Interviewer: How does a nanobody grip a site made mostly of loops, where exposed leucines lie among charged side chains? The target is an FAD:protein FMN transferase from Nocardiaceae.

Target sequence: MVSVEKWKVWGSVVEVDVTEGAALPEAAALIAAVIDEAESVCDLHRGDAEIHAVNLSQGAPVKVSRRMSALLRSALWAARMTDGVVNPLATESPDEDLIPTVHPEPSFLDVQIDDDVVFAPWGASFDITDTAKADTVDRAAELVARQLECGAAVRIGDVIATAGHCPAGGWQIPVPGDGEVELVNGTAMATAVGPPVTEPPTATEWETVTVIADDALWAYAASVAALARGIGAIRWIEQHELRARLVDRSGRVYTTESW

Starting nanobody: QVQLVETGGGLVQPGGSLRLSCTASGFTSGIYSDHWVRQAPGKGLEWLSSISEGGDTISYADSVKGRFTISRDNAKNTLYLQMNSLQPDDTAVYFCARVVLLPGGRIKKYWGQGTQVTVSS

Computed backbone of the complex, before any changes:
Amino acid sequence: MVSVEKWKVWGSVVEVDVTEGAALPEAAALIAAVIDEAESVCDLHRGDAEIHAVNLSQGAPVKVSRRMSALLRSALWAARMTDGVVNPLATESPDEDLIPTVHPEPSFLDVQIDDDVVFAPWGASFDITDTAKADTVDRAAELVARQLECGAAVRIGDVIATAGHCPAGGWQIPVPGDGEVELVNGTAMATAVGPPVTEPPTATEWETVTVIADDALWAYAASVAALARGIGAIRWIEQHELRARLVDRSGRVYTTESW
Amino acid sequence: QVQLVETGGGLVQPGGSLRLSCTASGFTSGIYSDHWVRQAPGKGLEWLSSISEGGDTISYADSVKGRFTISRDNAKNTLYLQMNSLQPDDTAVYFCARVVLLPGGRIKKYWGQGTQVTVSS
């Protein structure tokens, strides 16, 4: 038996499921605090968010909080694992060059973090919102499970992490294509959703890609990377030995061997 | 047409003080934060300080904490940087910047033209 609460914060629906109903109010409060911490660091919609200081430093080091450096490291890791498909640097045109210098287009590979000091190349502008949400759902699930000594499943948007022990029968989670999956303790799942299209679907164009992994950051990053690869998605997923379920635009369901 | 204009730069001796001003004009209402950034000769852009629209949240880079003070006068649409205990390595062009949240969740950065501060004996 699980108890459930939902609310909206950080531009997303947040949901917590716990195995001990008495823990639910405190679980929700812990998750709200973890999310607020992440928002104070990287929510571009908060004028006081730390990320603005990072984005206003270019070609010079900036000292950041421990939480900011952790979220940046997670974003950079995701970028490396996906060959830049998940990218902490905005792909939009940077602000006009304030300084009369010539610089190459910035690459996430040129970002350096030493302890809590960040060096970003000229023209860099960070948006780490999506990886930060995935990292935060992992952190929130672990915190709830450890501090309240219960099983927890925590969702932020399309990303879910589990921690602690499972309820009887496991965590039963709906997945796109009229499916359901059982998540075991310590696994996570993310669903990447393709953009709306006005064209007829093709067998190789994905409506959704759902990935199960050991943590929500990887599940998120892999789901996005696979979605972007179109016809190459299944091969890429199998190279990374990932559990995945893909739904094409006509509603057909494909699963990897290990799903 | 939006504009940020810095004034108050100049030559000052080590240990001296200087107050920079940044006047904002042409901005419509919105959520924003204001910042001071500097660029020393041959160096990158170094963020120095931020202040929220309401003035209730202020932060500083470690390199200037305790010496520099950011403030604002909303009646005059003016941002200030009081710089004390200036040293030669504070020599730079100082820029004000405004980070604005636009409809649709986009962020836009606006920059002034900069004002030169030279600390030299």

Designer: It has to cover greasy patches while satisfying the polar groups beside them. Every structure and outcome here is predicted, and none is measured. Numbering runs sequentially along each chain, following no antibody scheme. Each design is compared with the reference, the best so far.

Interviewer: Take T to I at position 57 with L to Y at position 101. Which way does binding move?

Designer: The binder's T57, in CDR2, rests on target D48, and its L101, in CDR3, on target H45. Predicted binding deteriorates sharply, and no reliable pose emerges. Tyrosine may crowd the histidine, or isoleucine may suit the aspartate poorly.

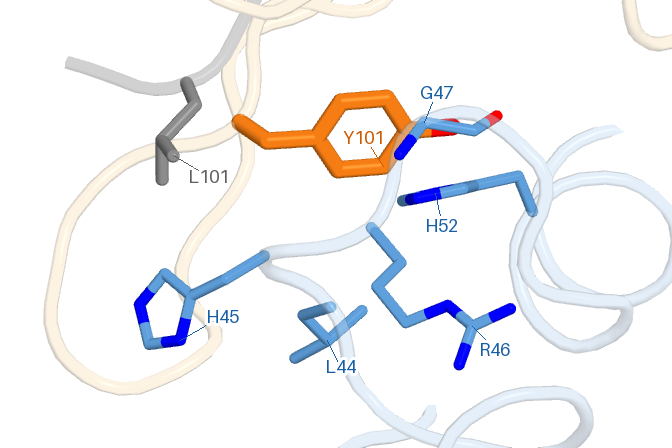
L to Y at position 101, old side chain gray and new orange, with target L44, H45, R46, G47 and H52 in blue. Dashes in these pictures mark polar contacts in a single prediction; the text goes by what most predictions agree on, which may be fewer bonds.

Interviewer: Is T to Y at position 57 with L to T at position 101 worth it?

Designer: The same contacts with target D48 and H45 are at stake, and essentially no change in binding is expected. Both new side chains keep those partners, so each position appears to allow some variety.

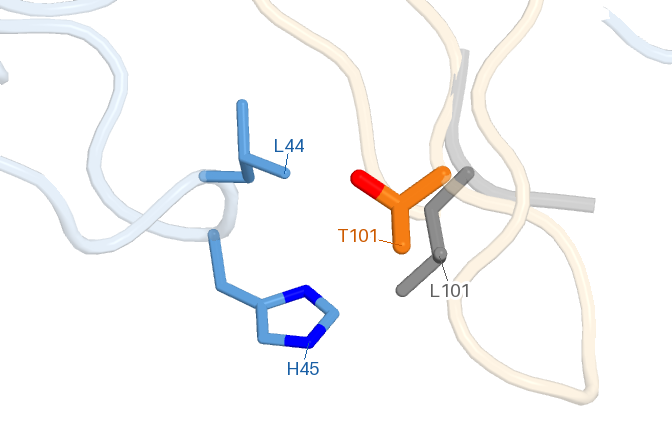
L to T at position 101, with target L44 and H45.

Interviewer: With L to V at position 101 and I to N at position 107, does the binder retain less affinity than the reference?

Designer: These CDR3 residues lie against target H45 and L44, respectively. Yes, predicted affinity is far lower, with no trustworthy pose. A shorter side chain and a polar one may strip hydrophobic cover from that loop, though their effects cannot be separated.

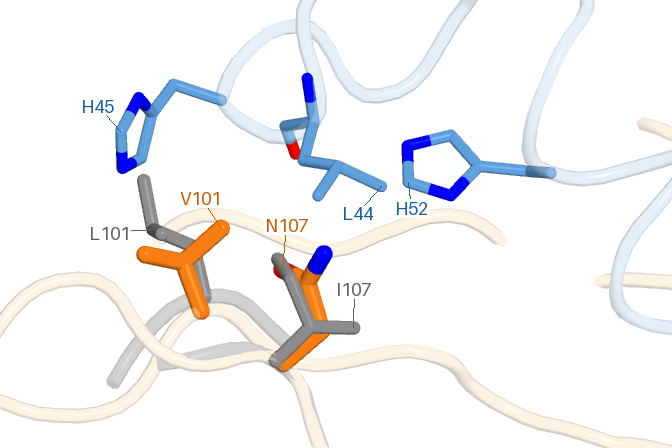
I to N at position 107 and L to V at position 101, with target L44, H45 and H52.

Interviewer: Predict the consequence of I to L at position 31 with A to F at position 97.

Designer: The binder's I31, in CDR1, grazes target H45, and its A97, at the base of CDR3, grazes target L56. Engagement is predicted to be much weaker, and the binder's placement is uncertain. Phenylalanine may not fit an alanine's space, but position 31 could contribute too.

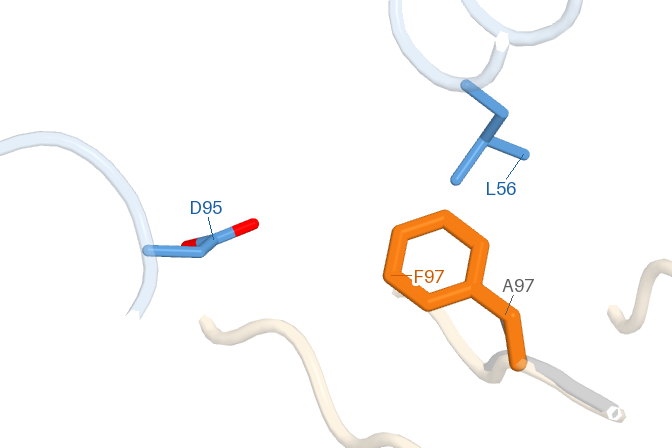
A to F at position 97, with target L56 and D95.

Interviewer: Does E to D at position 53 with I to T at position 58 bring stronger binding?

Designer: Neither CDR2 residue has a lasting contact with the target. No, computed binding roughly matches the reference. The replacements also find no steady partner, which probably explains it.

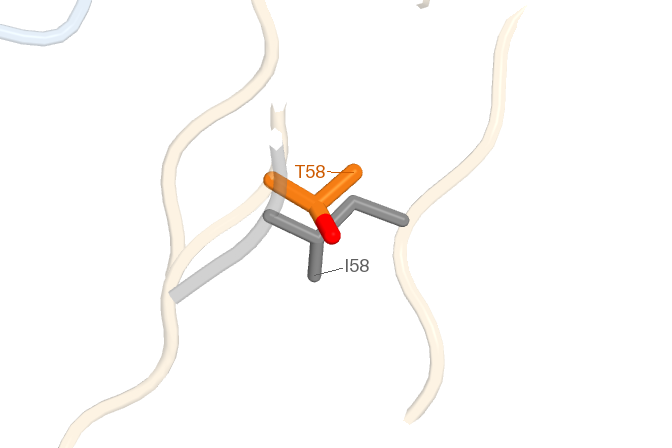
I to T at position 58, with no target residue near enough to draw.

Interviewer: Does T to R at position 57 with L to G at position 101 weaken binding?

Designer: The threonine still sits on target D48 and the leucine on target H45. No, the pair is predicted to strengthen it, and this design becomes the reference. The binder's R57 lies against target D48, forming a salt bridge and a hydrogen bond to its backbone, while the glycine only brushes target H45 and G47.

The pose shifts. Binder S33, E46 and W47 gain contacts with target D48, A60 and V62, respectively, while binder W47 leaves target L56 and binder K109 loses its hydrogen bond to target N55. The salt bridge plausibly outweighs repulsion from nearby target R46, but this pair cannot assign credit.

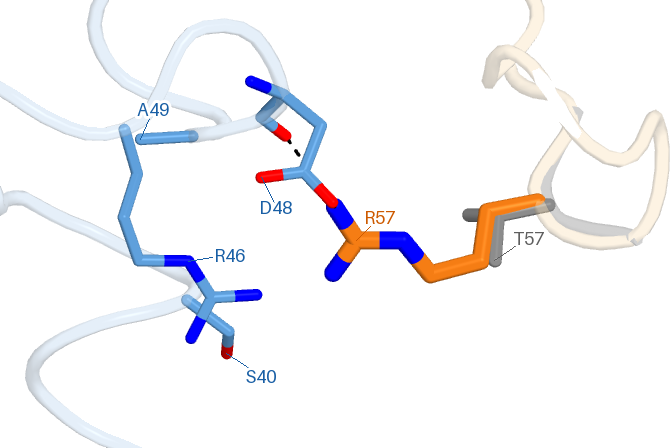
T to R at position 57, with target S40, R46, D48 and A49.

Interviewer: For R to G at position 106, what is the direction of any change?

Designer: This CDR3 arginine only skims target H45. Modelled binding improves, so the substitution is carried forward. Glycine skims the same histidine. Binder S33 moves from target D48 to G47, binder H35 and L45 pick up target H52 and S57, and the contacts with target A60 and V62 go. Local contacts do not explain the gain; perhaps glycine lets the loop settle more easily.

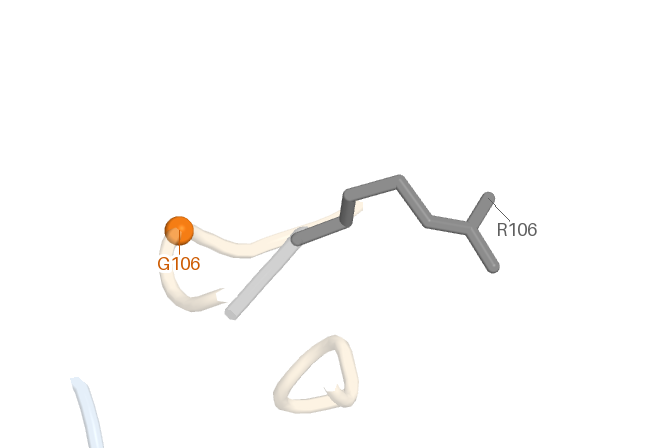
R to G at position 106, with no target residue close enough to show.

Interviewer: Is H to L at position 35 worth making?

Designer: This CDR1 histidine nestles against H52 and L56 on a target helix. Probably not: binding is predicted to fall steeply, leaving no dependable pose. The spot may need histidine's flat, polar ring, which leucine cannot imitate.

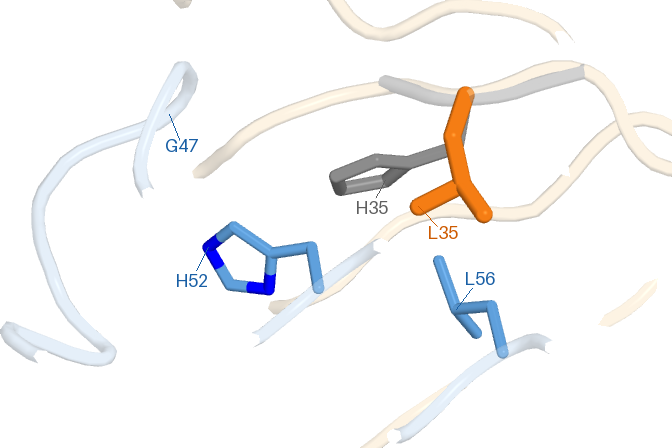
H to L at position 35, with target G47, H52 and L56.

Interviewer: Does S to Y at position 33 leave less affinity than the reference has?

Designer: This CDR1 serine sits against target G47. Yes, much less is expected, and no convincing complex forms. Glycine allows a close approach to the target's backbone, probably leaving no room for an aromatic ring.

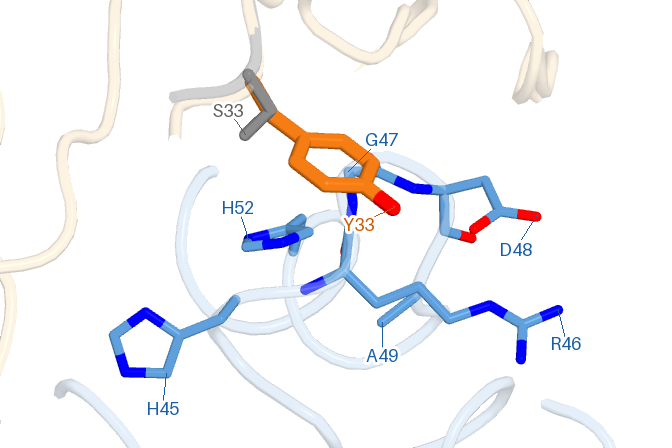
S to Y at position 33, with target H45 through A49 and H52.

Interviewer: What do you predict for I to V at position 58 with G to L at position 101?

Designer: The binder's I58 has no steady partner, and its G101 hardly reaches target H45. Stronger engagement is predicted, and both substitutions enter the reference. The restored leucine covers target L44 and H45, while the valine lightly touches target D48. Binder I31, S59 and V99 gain contacts with target H45, D48 and L56, respectively; binder L45 and I107 lose their packing against target S57 and L44. Leucine plausibly fills space that glycine leaves empty, though valine may share the credit.

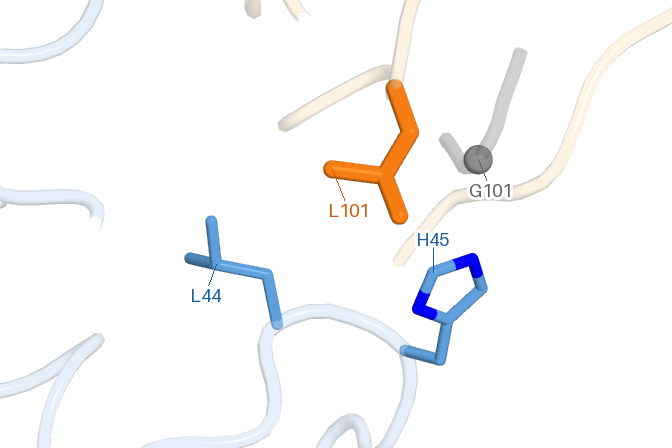
G to L at position 101, with target L44 and H45.

Interviewer: Does S to K at position 50 with Y to R at position 110 give stronger binding?

Designer: The binder's S50, in CDR2, lightly touches target G47, D48 and H52; its Y110, in CDR3, has no stable target contact. No, predicted binding weakens greatly, without a credible pose. Lysine may be too long for that space despite the nearby aspartate, or losing tyrosine may unsettle CDR3.

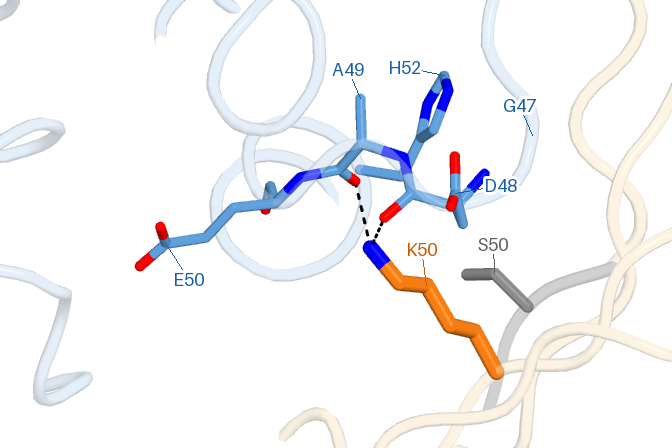
S to K at position 50, with target G47 through E50 and H52.

Interviewer: Does G to Q at position 106 with I to K at position 107 weaken binding?

Designer: The binder's G106 now grazes target T91, and its I107 forms a backbone-to-backbone hydrogen bond with that threonine. Yes, the computed loss is large, and the pose is unresolved. Lysine could in principle make the same bond, so I suspect that one or both substitutions alter the loop's shape or fit.

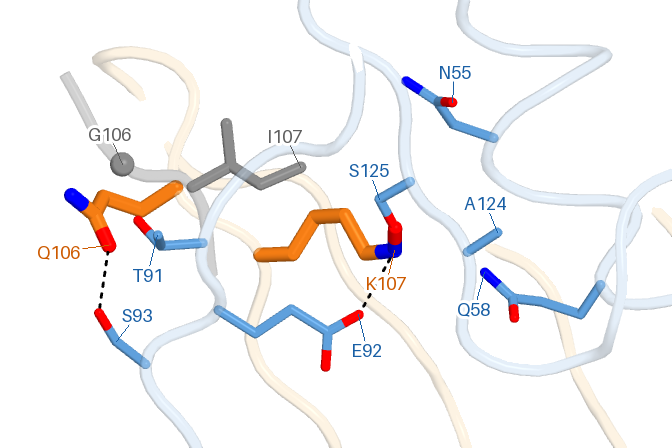
I to K at position 107 and G to Q at position 106, with target residues including T91, E92 and S93.

Interviewer: Which direction does binding take with I to Q at position 51 and I to N at position 107?

Designer: The binder's I51, in CDR2, just reaches target G47, and its I107 has that backbone bond to target T91. Predicted binding goes far downward, with no pose secure enough to interpret. Both isoleucines may support their loops through hydrophobic packing. Each design with a polar residue at 107 fares badly, although always alongside another substitution.

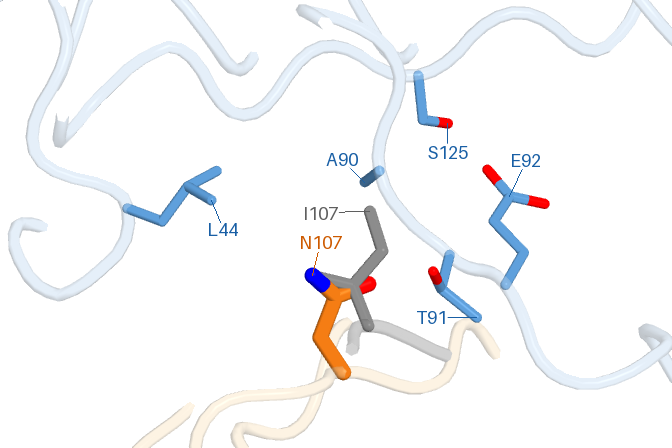
I to N at position 107, with target L44, A90, T91, E92 and S125.

Interviewer: Would R to L at position 57 be worthwhile?

Designer: The arginine lies along target D48 and forms a salt bridge with it, close to target R46. Probably not: a large drop in binding is predicted, and the binder cannot be placed with confidence. This single substitution shows that arginine matters in this model, likely through its charge. Threonine and tyrosine also hold the contact in earlier designs, so leucine's lack of any polar group may add to the loss.

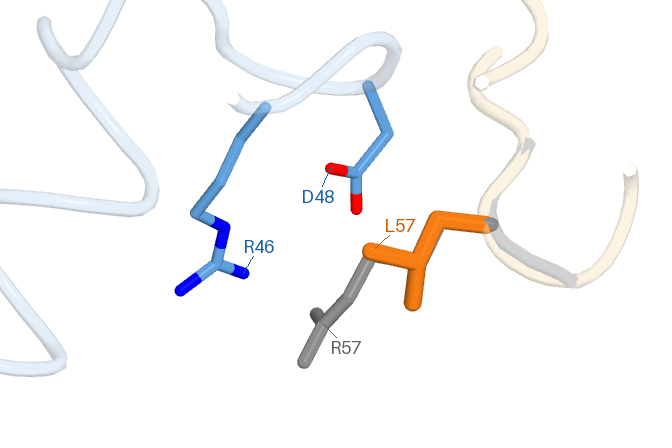
R to L at position 57, with target R46 and D48.

Interviewer: Which design is best overall?

Designer: The one carrying T to R at position 57, I to V at position 58 and R to G at position 106, with leucine back at 101. Its predicted binding is far better than the starting design's, and its interface is modelled with confidence.

Final sequence: QVQLVETGGGLVQPGGSLRLSCTASGFTSGIYSDHWVRQAPGKGLEWLSSISEGGDRVSYADSVKGRFTISRDNAKNTLYLQMNSLQPDDTAVYFCARVVLLPGGGIKKYWGQGTQVTVSS

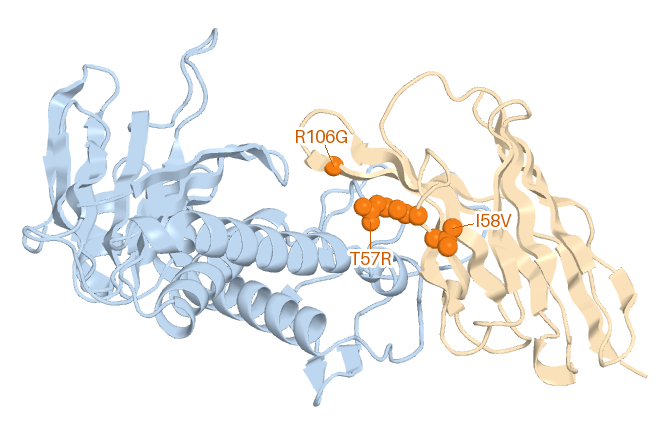
The final complex, target pale blue and binder pale orange, with side chains that differ from the start as orange spheres.

Interviewer: What does this target want from a binder?

Designer: Along the target loop from L44 to D48, the predictions favor a binder with arginine at 57 to pair with the aspartate, a small residue at 33 against the glycine, and probably leucine at 101 over target L44 and H45. Binder H35, W47, V99 and W111 surround target L56 with rings and hydrophobic surface, though of these only H35 is probed by substitution.

Binder L45 and I107 make backbone hydrogen bonds with target Q58 and T91, and binder K109 pairs with target E92. Glycine is favored over arginine at 106.

The predictions argue against leucine at binder positions 35 and 57, and against tyrosine at 33. More tentatively, because the evidence comes from paired substitutions, they favor keeping 50 and 97 small and 107 hydrophobic.